The surface this binder covers on ribosomal protein uL22, from Thermosynechococcus vestitus, has three parts: a hydrophobic patch of methionine, phenylalanine and proline, a neighbouring cluster of positively charged side chains, and an extended strand to one side. The binder, a 67-residue miniprotein, lays two helices across it.

Target sequence: MVSTSSPTARACAKYVRMSPHKVRRVLDQLRGRTYRDALIMLRFMPYRACEPITKVLRSAAANATHNLGLDPATLVISQAYADQGPCLKRFRPRAQGRAYQIRKPTCHITIAVAPQNTADES

Starting binder sequence: DEELIKEMLRVRRMYYEIDERQDEAEEENYENGTGEHEEEYMRLEKKAEKIFKILVKLILRYVKLLN

Predicted starting complex, target first:
């Protein structure tokens, strides 16, 4: 494993049943924050947007600790983004022989963490 | 600061209420395809953005108090 030049860890949650726009609103606030500050911020942000984001963030930090031996206290959020996923299709009951389609958006959340002072920046 | 925490939770509750209404409008737009529901969604979006910015400012003040 070649890990000396790019010590980053990431996690992804796919098919999250939330609008990518609403998730991005939260993720934009977290980018560049320390892991500790991000966790504190997420405690008070809107709950619907926070639960899947917190889960992905903790997974990325756990990957950094477990796979790379990094101290969570040194981690910052280096990447945080959401990709648009497929829309889930639902049909309303047919009362008059017609079905109406409703669509619910999904997204894929990716968060990457890195040590605050990487060797590439010095 | 107890008053800062109370204010953060109050503003967060306001956001939740708007977010729920936005979800309803979004589903109605898919079903009906009318401009009426699109306009309501956009109106709610502007309100949600304002409230979210206020909430973030309060959260950042709280984080500074902890550091």
């Amino acid at each position: 494993m070649v890990s000396t030049s790019s010590p980053t860890a990431r996690a992804c949650a796919k098919y999250v049943r939330m609008s990518p726009h609403k998730v991005r609103r939260v993720l934009d606030q977290l980018r560049g924050r320390t892991y500790r500050d991000a966790l504190i911020m997420l405690r008070f942000m809107p709950y619907r947007a926070c639960e899947p984001i917190t889960k992905v963030l903790r997974s990325a930090a756990a990957n950094a600790t477990h796979n790379l031996g990094l101290d969570p206290a040194t981690l910052v959020i280096s990447q945080a983004y959401a990709d648009q996923g497929p829309c889930l299709k639902r049909f309303r009951p047919r009362a008059q022989g017609r079905a109406y389609q409703i669509r619910k958006p999904t997204c894929h959340i990716t968060i990457a963490v890195a040590p605050q002072n990487t060797a590439d920046e010095s | 600061d107890e008053e800062l925490i109370k204010e953060m939770l109050r503003v967060r509750r306001m956001y939740y209420e708007i977010d729920e209404r936005q979800d309803e409008a979004e589903e109605e737009n898919y079903e009906n395809g009318t401009g009426e529901h699109e306009e309501e969604y956009m109106r709610l979006e502007k309100k949600a953005e304002k409230i979210f910015k206020i909430l973030v400012k309060l959260i950042l003040r709280y984080v500074k108090l902890l550091n």

All structures and binding outcomes here are computed predictions, not laboratory measurements. Each mutant is built on the best design so far, called the template, and compared with it. Residues belong to the binder unless marked as the target's.

## Mutant 1

Q: Do Arg12Tyr, Asp23Trp and Tyr30Trp improve predicted binding to the target?

A: No, they make predicted binding far worse. In the template's first helix, Arg12 hydrogen-bonds to the backbone of target Arg43, Asp23 forms salt bridges with target Lys22 and Arg48, and Tyr30 rests on the strand. The mutant cannot be placed reliably. Trading two charged residues for bulky rings may be the cause, but no substitution is isolated.

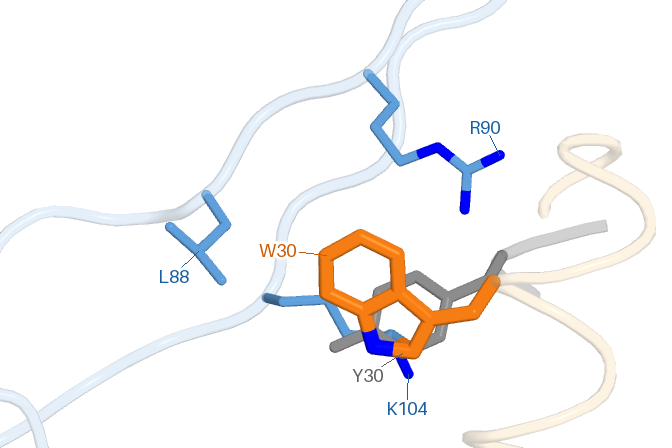
Tyr30Trp near target Leu88, Arg90 and Lys104, with the old binder laid onto the new pose, the old side chain gray, the new one orange and target residues blue. Only one of the repeated predictions is pictured each time, with dashes for its possible hydrogen bonds; only those that persist from model to model count as bonds in the text.

## Mutant 2

Q: Can Arg12Gln be regarded as beneficial for predicted engagement of the target?

A: No, it is predicted to be detrimental. Arg12 lies across target Phe44, Met45 and Pro46 while bonding to the backbone of target Arg43. Glutamine finds other backbone hydrogen bonds, but packs only against target Phe44. Arginine's longer chain probably covers this patch better.

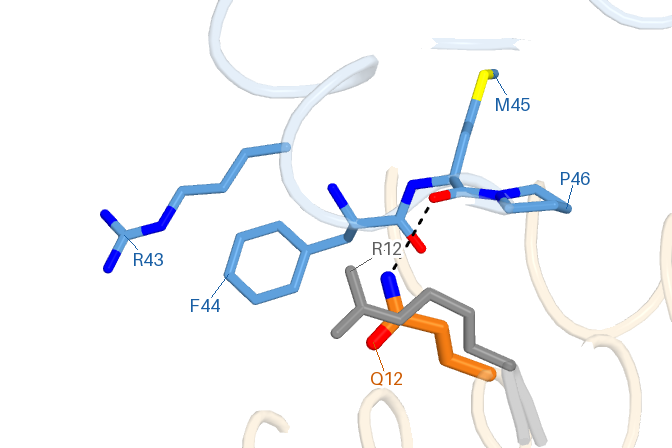
Arg12Gln beside target Arg43, Phe44, Met45 and Pro46.

## Mutant 3

Q: True or false: relative to the template, Tyr16Asp, Tyr30Phe and Val56Ala would favor predicted binding.

A: False; they are expected to disfavor it. In the template, Tyr16 sits against target Pro46 and Tyr47, Tyr30 against target Ile102 and Arg103, and Val56, on the second helix, against target Gln29. All three side chains shrink, which could loosen the fit, but the mutant's position is too uncertain to tell.

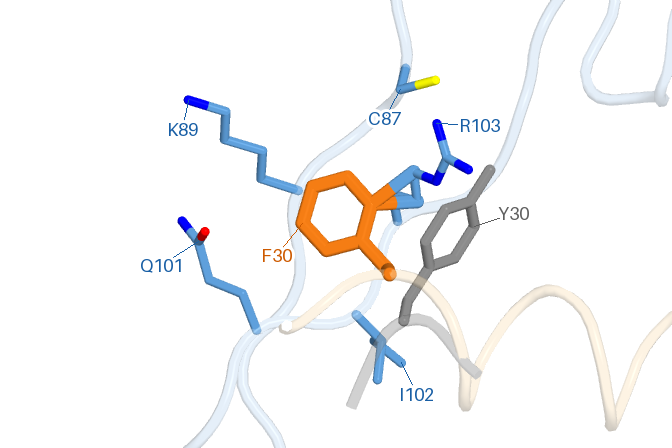
Tyr30Phe with target Gln101, Ile102 and Arg103.

## Mutant 4

Q: Would ordering Tyr16Met, Asp23Gln and Glu31Phe give me a better predicted binder than I have now?

A: Yes, a better predicted binder, and it becomes the template. Met16 keeps tyrosine's contact with target Pro46 but loses its hydrogen bond to target Tyr47. Gln23 gives up aspartate's salt bridges, and Phe31, in the loop, only grazes target Tyr100, where glutamate rested. Nearby, Gln22 gains a hydrogen bond to target Lys22. These changes are mostly losses and do not readily explain the improvement.

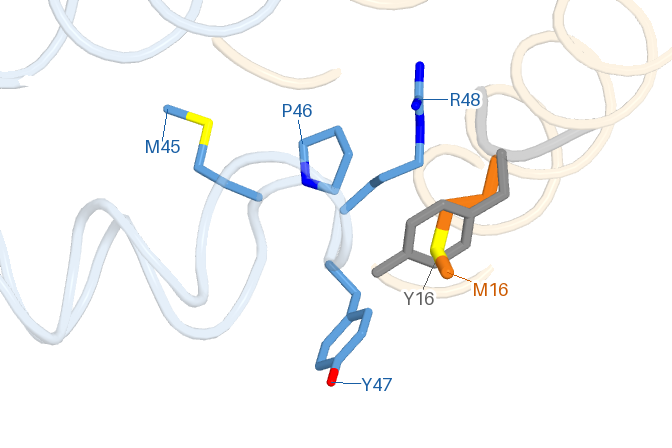
Tyr16Met beside target Met45, Pro46, Tyr47 and Arg48.

## Mutant 5

Q: Do Met16Ile, Phe52His and Val56Tyr improve modelled binding?

A: No, modelled binding is far worse. The template's Phe52 nestles among target Arg25, Val26, Gln29, Met45 and Pro46, with Val56 alongside and Met16 also on target Pro46. No dependable complex emerges for the mutant. Polar histidine may suit that site poorly, and tyrosine may crowd it.

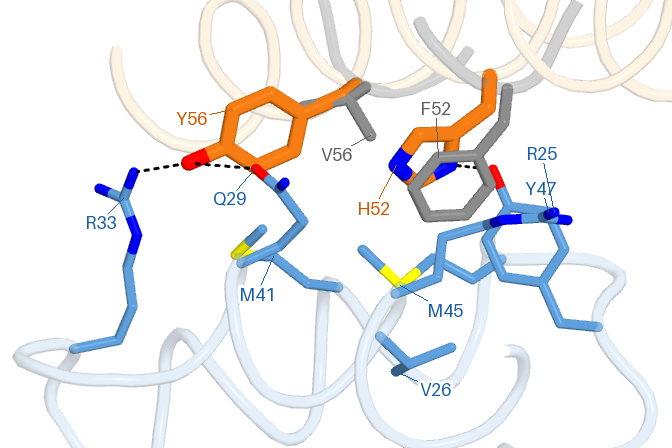
Phe52His and Val56Tyr with target Arg25, Val26, Gln29 and Met45.

## Mutant 6

Q: Can Arg12Leu, Leu60Tyr and Val63Arg be regarded as beneficial for modelled engagement?

A: No, they are predicted to be strongly detrimental. On the second helix, Tyr60 adds a hydrogen bond to target Gln29 and Arg63 a salt bridge to target Asp37. However, Leu12 keeps arginine's packing without its backbone hydrogen bond, Phe52 leaves target Met45, and Tyr62 and Leu66 leave target Ile40. The new polar contacts apparently cannot repay those losses.

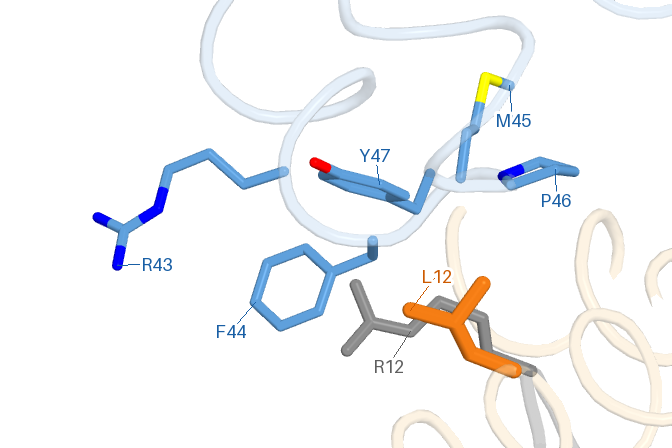
Arg12Leu beside target Arg43 through Tyr47.

## Mutant 7

Q: True or false: Met8Tyr, Leu9Lys and Arg12Leu would favor computed binding over the template's.

A: False; computed binding is worse. All three original residues touch target Phe44 from the first helix. Tyr8 stays there and adds a backbone hydrogen bond, but Lys9 makes no lasting contact and Leu12 retains only target Pro46. Thinner coverage of the target's aromatic ring is a plausible cost.

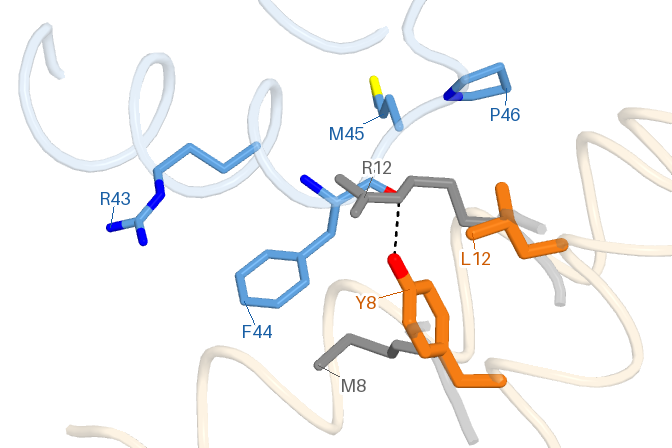
Arg12Leu and Met8Tyr with target Arg43 through Pro46.

## Mutant 8

Q: Would ordering Arg12Gln, Phe31Glu and Glu45Asp give me a better predicted binder?

A: No, probably a worse one, though the prediction leaves doubt. Gln12 covers less of the hydrophobic patch than arginine. Glu31 settles against target Tyr100, while Asp45, on the second helix, keeps target His21 and Arg25 but drops a salt bridge to target Lys22. Elsewhere, Leu9 loses target Phe44 and Asp19 its salt bridge to target Arg48, suggesting a less secure first helix.

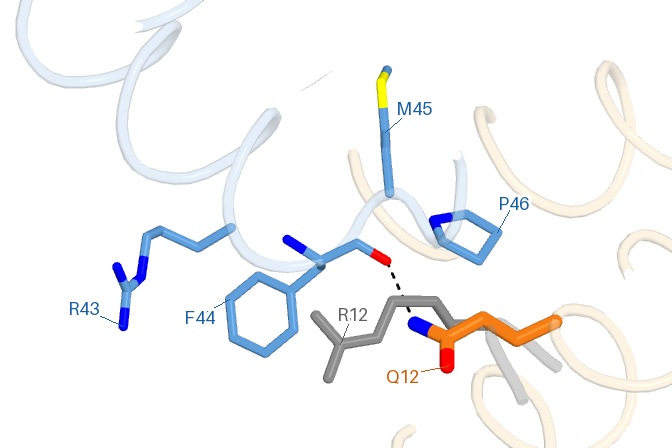
Arg12Gln with target Arg43 through Pro46.

## Mutant 9

Q: Do Tyr15Gln, Glu49Asp and Phe52Asp improve predicted binding?

A: No, they make it far worse in the prediction. Tyr15 and Phe52 converge from opposite helices on target Arg25 and Pro46, while Glu49 just brushes that arginine. The mutant has no trustworthy placement. Removing both rings and putting a charge against hydrophobic surface likely undermines the centre of the interface.

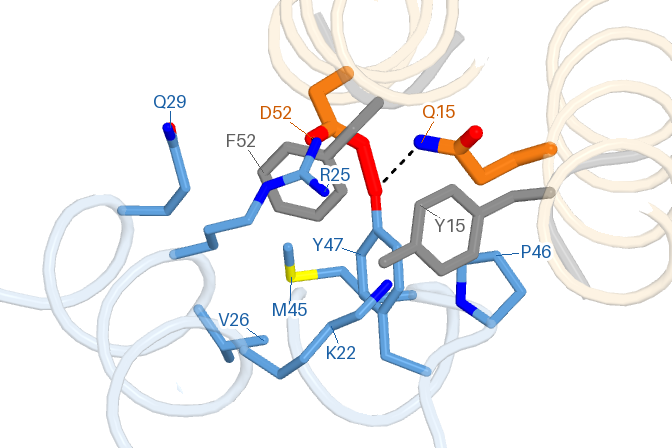
Phe52Asp and Tyr15Gln with target Arg25, Val26, Met45 and Pro46.

## Mutant 10

Q: Can Glu45Asp alone be regarded as beneficial for predicted engagement?

A: Yes, it is predicted to be beneficial, and it joins the template. Aspartate keeps the hydrogen bond to target His21 and the salt bridge to target Arg25, but sheds glutamate's packing against that histidine and its bridge to target Lys22. The contacts alone do not explain the gain; perhaps the shorter acid gives up less flexibility on binding.

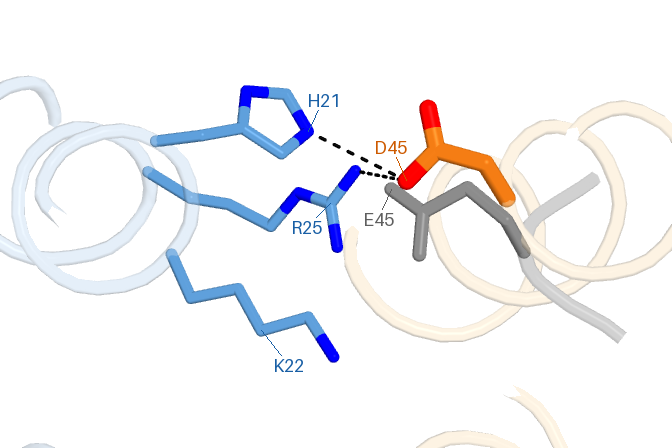
Glu45Asp beside target His21, Lys22 and Arg25.

## Mutant 11

Q: True or false: relative to the template, Glu38Tyr would favor predicted binding.

A: False; predicted binding is essentially unaffected, so the template stays. Position 38 lies early in the second helix, where neither side chain holds on to the target. A few contacts shift elsewhere, with no clear net effect.

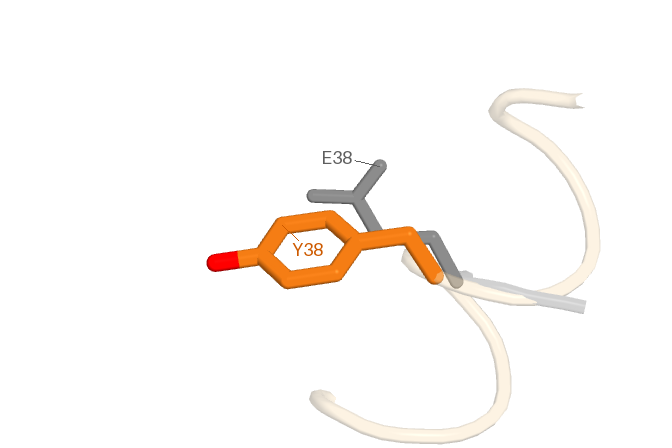
Glu38Tyr, with no target residue close enough to draw.

## Mutant 12

Q: Would ordering Arg12Gln, Tyr30Glu and Gly33Tyr give me a better predicted binder?

A: No, an equivalent one by prediction, and it is not kept. Gln12 again bonds to the target backbone while covering less of the patch, and loop position 33 stays clear of the target. Glu30 replaces tyrosine's packing against target Arg103 with a salt bridge, which might offset a cost at position 12.

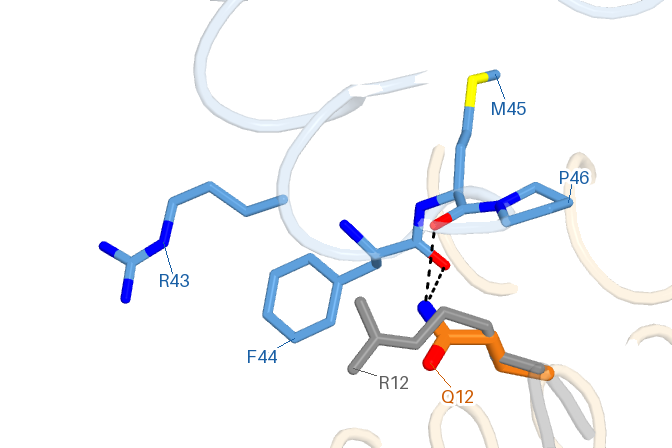
Arg12Gln next to target Arg43, Phe44, Met45 and Pro46.

## Mutant 13

Q: Do Met16Asp, Tyr30Glu and Glu38Tyr improve computed binding?

A: Yes, computed binding improves, making this the new template. Where Met16 leaned on target Tyr47, Asp16 hydrogen-bonds to its backbone. Glu30 stays against target Arg103, and Tyr38 remains off the interface. Since Glu38Tyr alone is neutral, the two new acids are the likelier contributors, plausibly by complementing the target's positive charge. Asp16 also appears in the unfavorable mutant 3, so it guarantees nothing by itself.

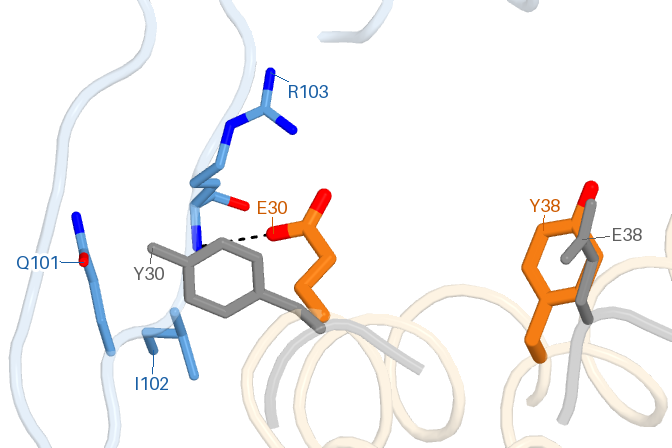
Tyr30Glu and Glu38Tyr, with target Gln101, Ile102 and Arg103.

## Mutant 14

Q: Can Glu27Leu be regarded as beneficial for modelled engagement?

A: No, it is predicted to be inconsequential, and Glu27 stays. Late in the first helix, leucine keeps glutamate's contact with target Ile102 and adds target Arg92, but forfeits the salt bridge to target Lys104. Glu24 and Glu28 meanwhile pair with target Arg94, which may balance the loss.

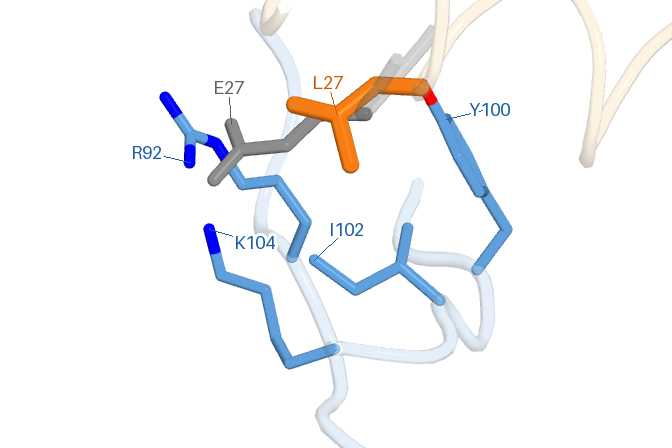
Glu27Leu among target Arg92, Tyr100, Ile102 and Lys104.

## Mutant 15

Q: True or false: Arg12Gln, Glu28Ala and Gly35Lys would favor predicted binding over the template's.

A: False; they are predicted to disfavor it. Gln12 hydrogen-bonds along the target backbone but loses arginine's packing against target Met45 and Pro46. Glu28 only skimmed target Tyr100, and neither Ala28 nor Lys35 engages the target. The result echoes mutant 2, although removing an acid and adding a lysine could also matter against this basic target.

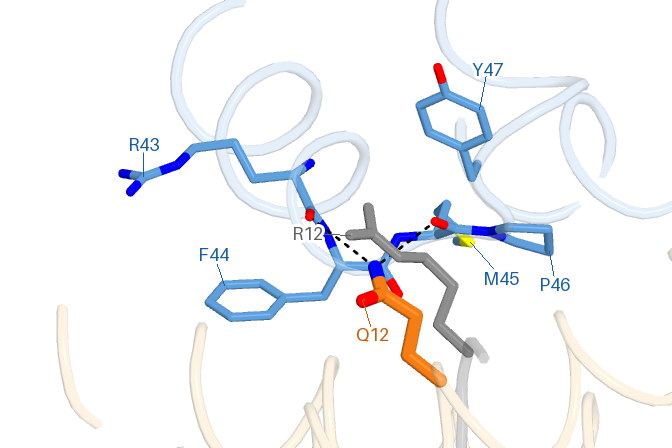
Arg12Gln alongside target Arg43 through Tyr47.

## Mutant 16

Q: Would ordering Glu26Ala, Glu30Phe and Phe31Glu give me a better predicted binder?

A: No, an equivalent predicted binder, so the template stands. Ala26 loses a faint contact, and Phe30 takes over glutamate's place against target Arg103. Glu31 reaches further than phenylalanine did, hydrogen-bonding to the backbone of target Gln101, Ile102 and Arg103. That gain may be cancelled as Gln23 loses its bond to target Arg48 and Glu27 its bridge to target Lys104.

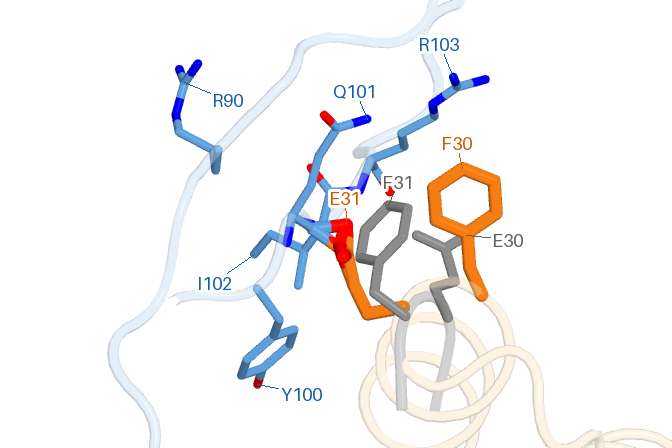
Phe31Glu and Glu30Phe with target Arg90 and Tyr100 through Arg103.

## Mutant 17

Q: Do Glu30Phe, Phe31Glu and Ala48Leu improve predicted binding?

A: No, the predicted effect is roughly neutral, and none is kept. Position 30 moves from target Arg103 to target Tyr100, and Glu31 scarcely reaches that arginine. On the second helix, Leu48 is as marginal to target Arg25 as alanine was. The same pair at 30 and 31 makes different contacts in mutant 16, suggesting a loosely organized edge.

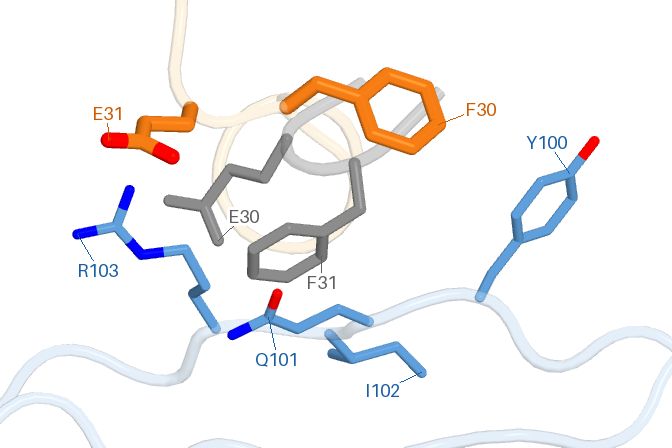
Glu30Phe and Phe31Glu beside target Tyr100 through Arg103.

## Mutant 18

Q: Can Gln22Asp, Asp45Gln and Ile59Leu be regarded as beneficial for computed engagement?

A: No, they are computed to be highly detrimental. In the template, Gln22 hydrogen-bonds to target Lys22, Asp45 pairs with target Arg25, and Ile59 fits against target Met41, Phe44 and Met45. The mutant's arrangement is too uncertain to read. Losing the charge at 45 or reshaping 59 could be responsible, as could the shorter side chain at 22.

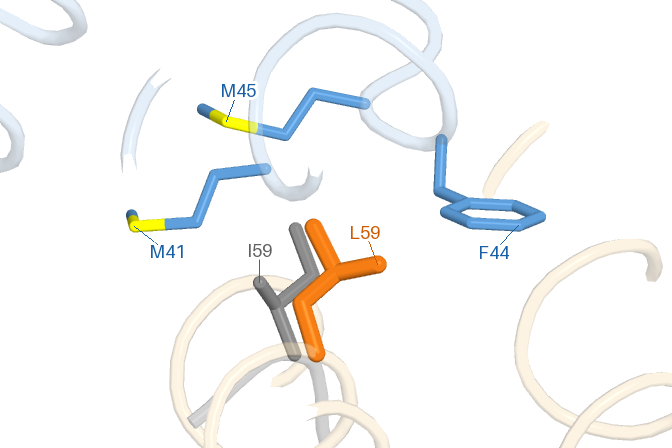
Ile59Leu with target Met41, Phe44 and Met45.

## Mutant 19

Q: True or false: relative to the template, Asp19Glu, Leu60Asn and Leu66Val would favor predicted binding.

A: False; predicted binding is about the same, and the template stays. Glu19 touches target Lys22 but lacks aspartate's salt bridges to it and to target Arg48. Asn60 trades contact with target Met41 for a hydrogen bond to target Arg33, and Val66 draws back from target Ile40. That hydrogen bond and a new bridge from Asp45 to target Lys22 may compensate.

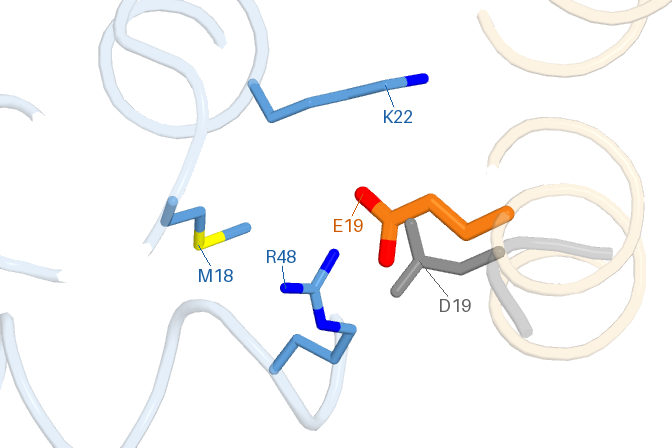
Asp19Glu near target Met18, Lys22 and Arg48.

## What this target wants

The best design is mutant 13, predicted to bind far better than the start. Relative to the starting binder, it carries Tyr16Asp, Asp23Gln, Tyr30Glu, Glu31Phe, Glu38Tyr and Glu45Asp.

Final binder sequence: DEELIKEMLRVRRMYDEIDERQQEAEEENEFNGTGEHYEEYMRLDKKAEKIFKILVKLILRYVKLLN

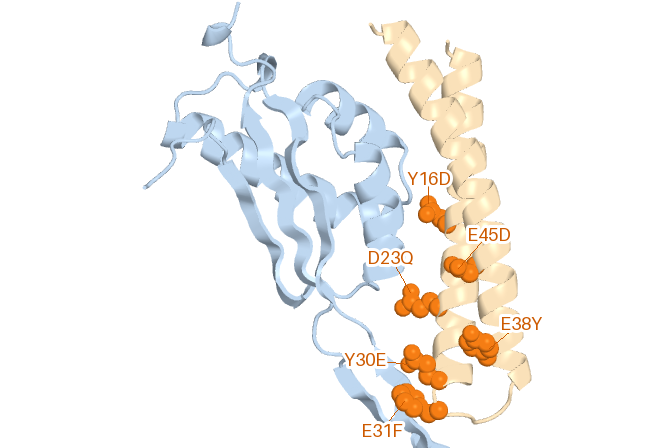
The whole final complex, with the target pale blue, the binder pale orange and side chains that differ from the start as orange spheres.

The predictions favor keeping the target's Met41, Phe44, Met45 and Pro46 well covered. Aromatic Tyr15 and Phe52 and hydrophobic Met8, Leu9 and Ile59 do much of this work, and every mutant altering them fares worse, though always with several substitutions at once. Position 12 is best served by arginine, which combines broad packing with a backbone hydrogen bond.

Around the target's His21, Lys22, Arg25 and Arg48, the predictions favor acids and hydrogen-bonding side chains. The short acid Asp45 has the clearest support, and the final design surrounds this cluster further with Asp16, Asp19, Gln22, Gln23 and Glu49. Positions 27, 30 and 31, facing the target's strand, tolerate both acidic and hydrophobic residues.

The changes to avoid, as far as the predictions show, are polar residues at 52, replacements for Arg12, and new polar contacts that come at the expense of packing on the hydrophobic patch.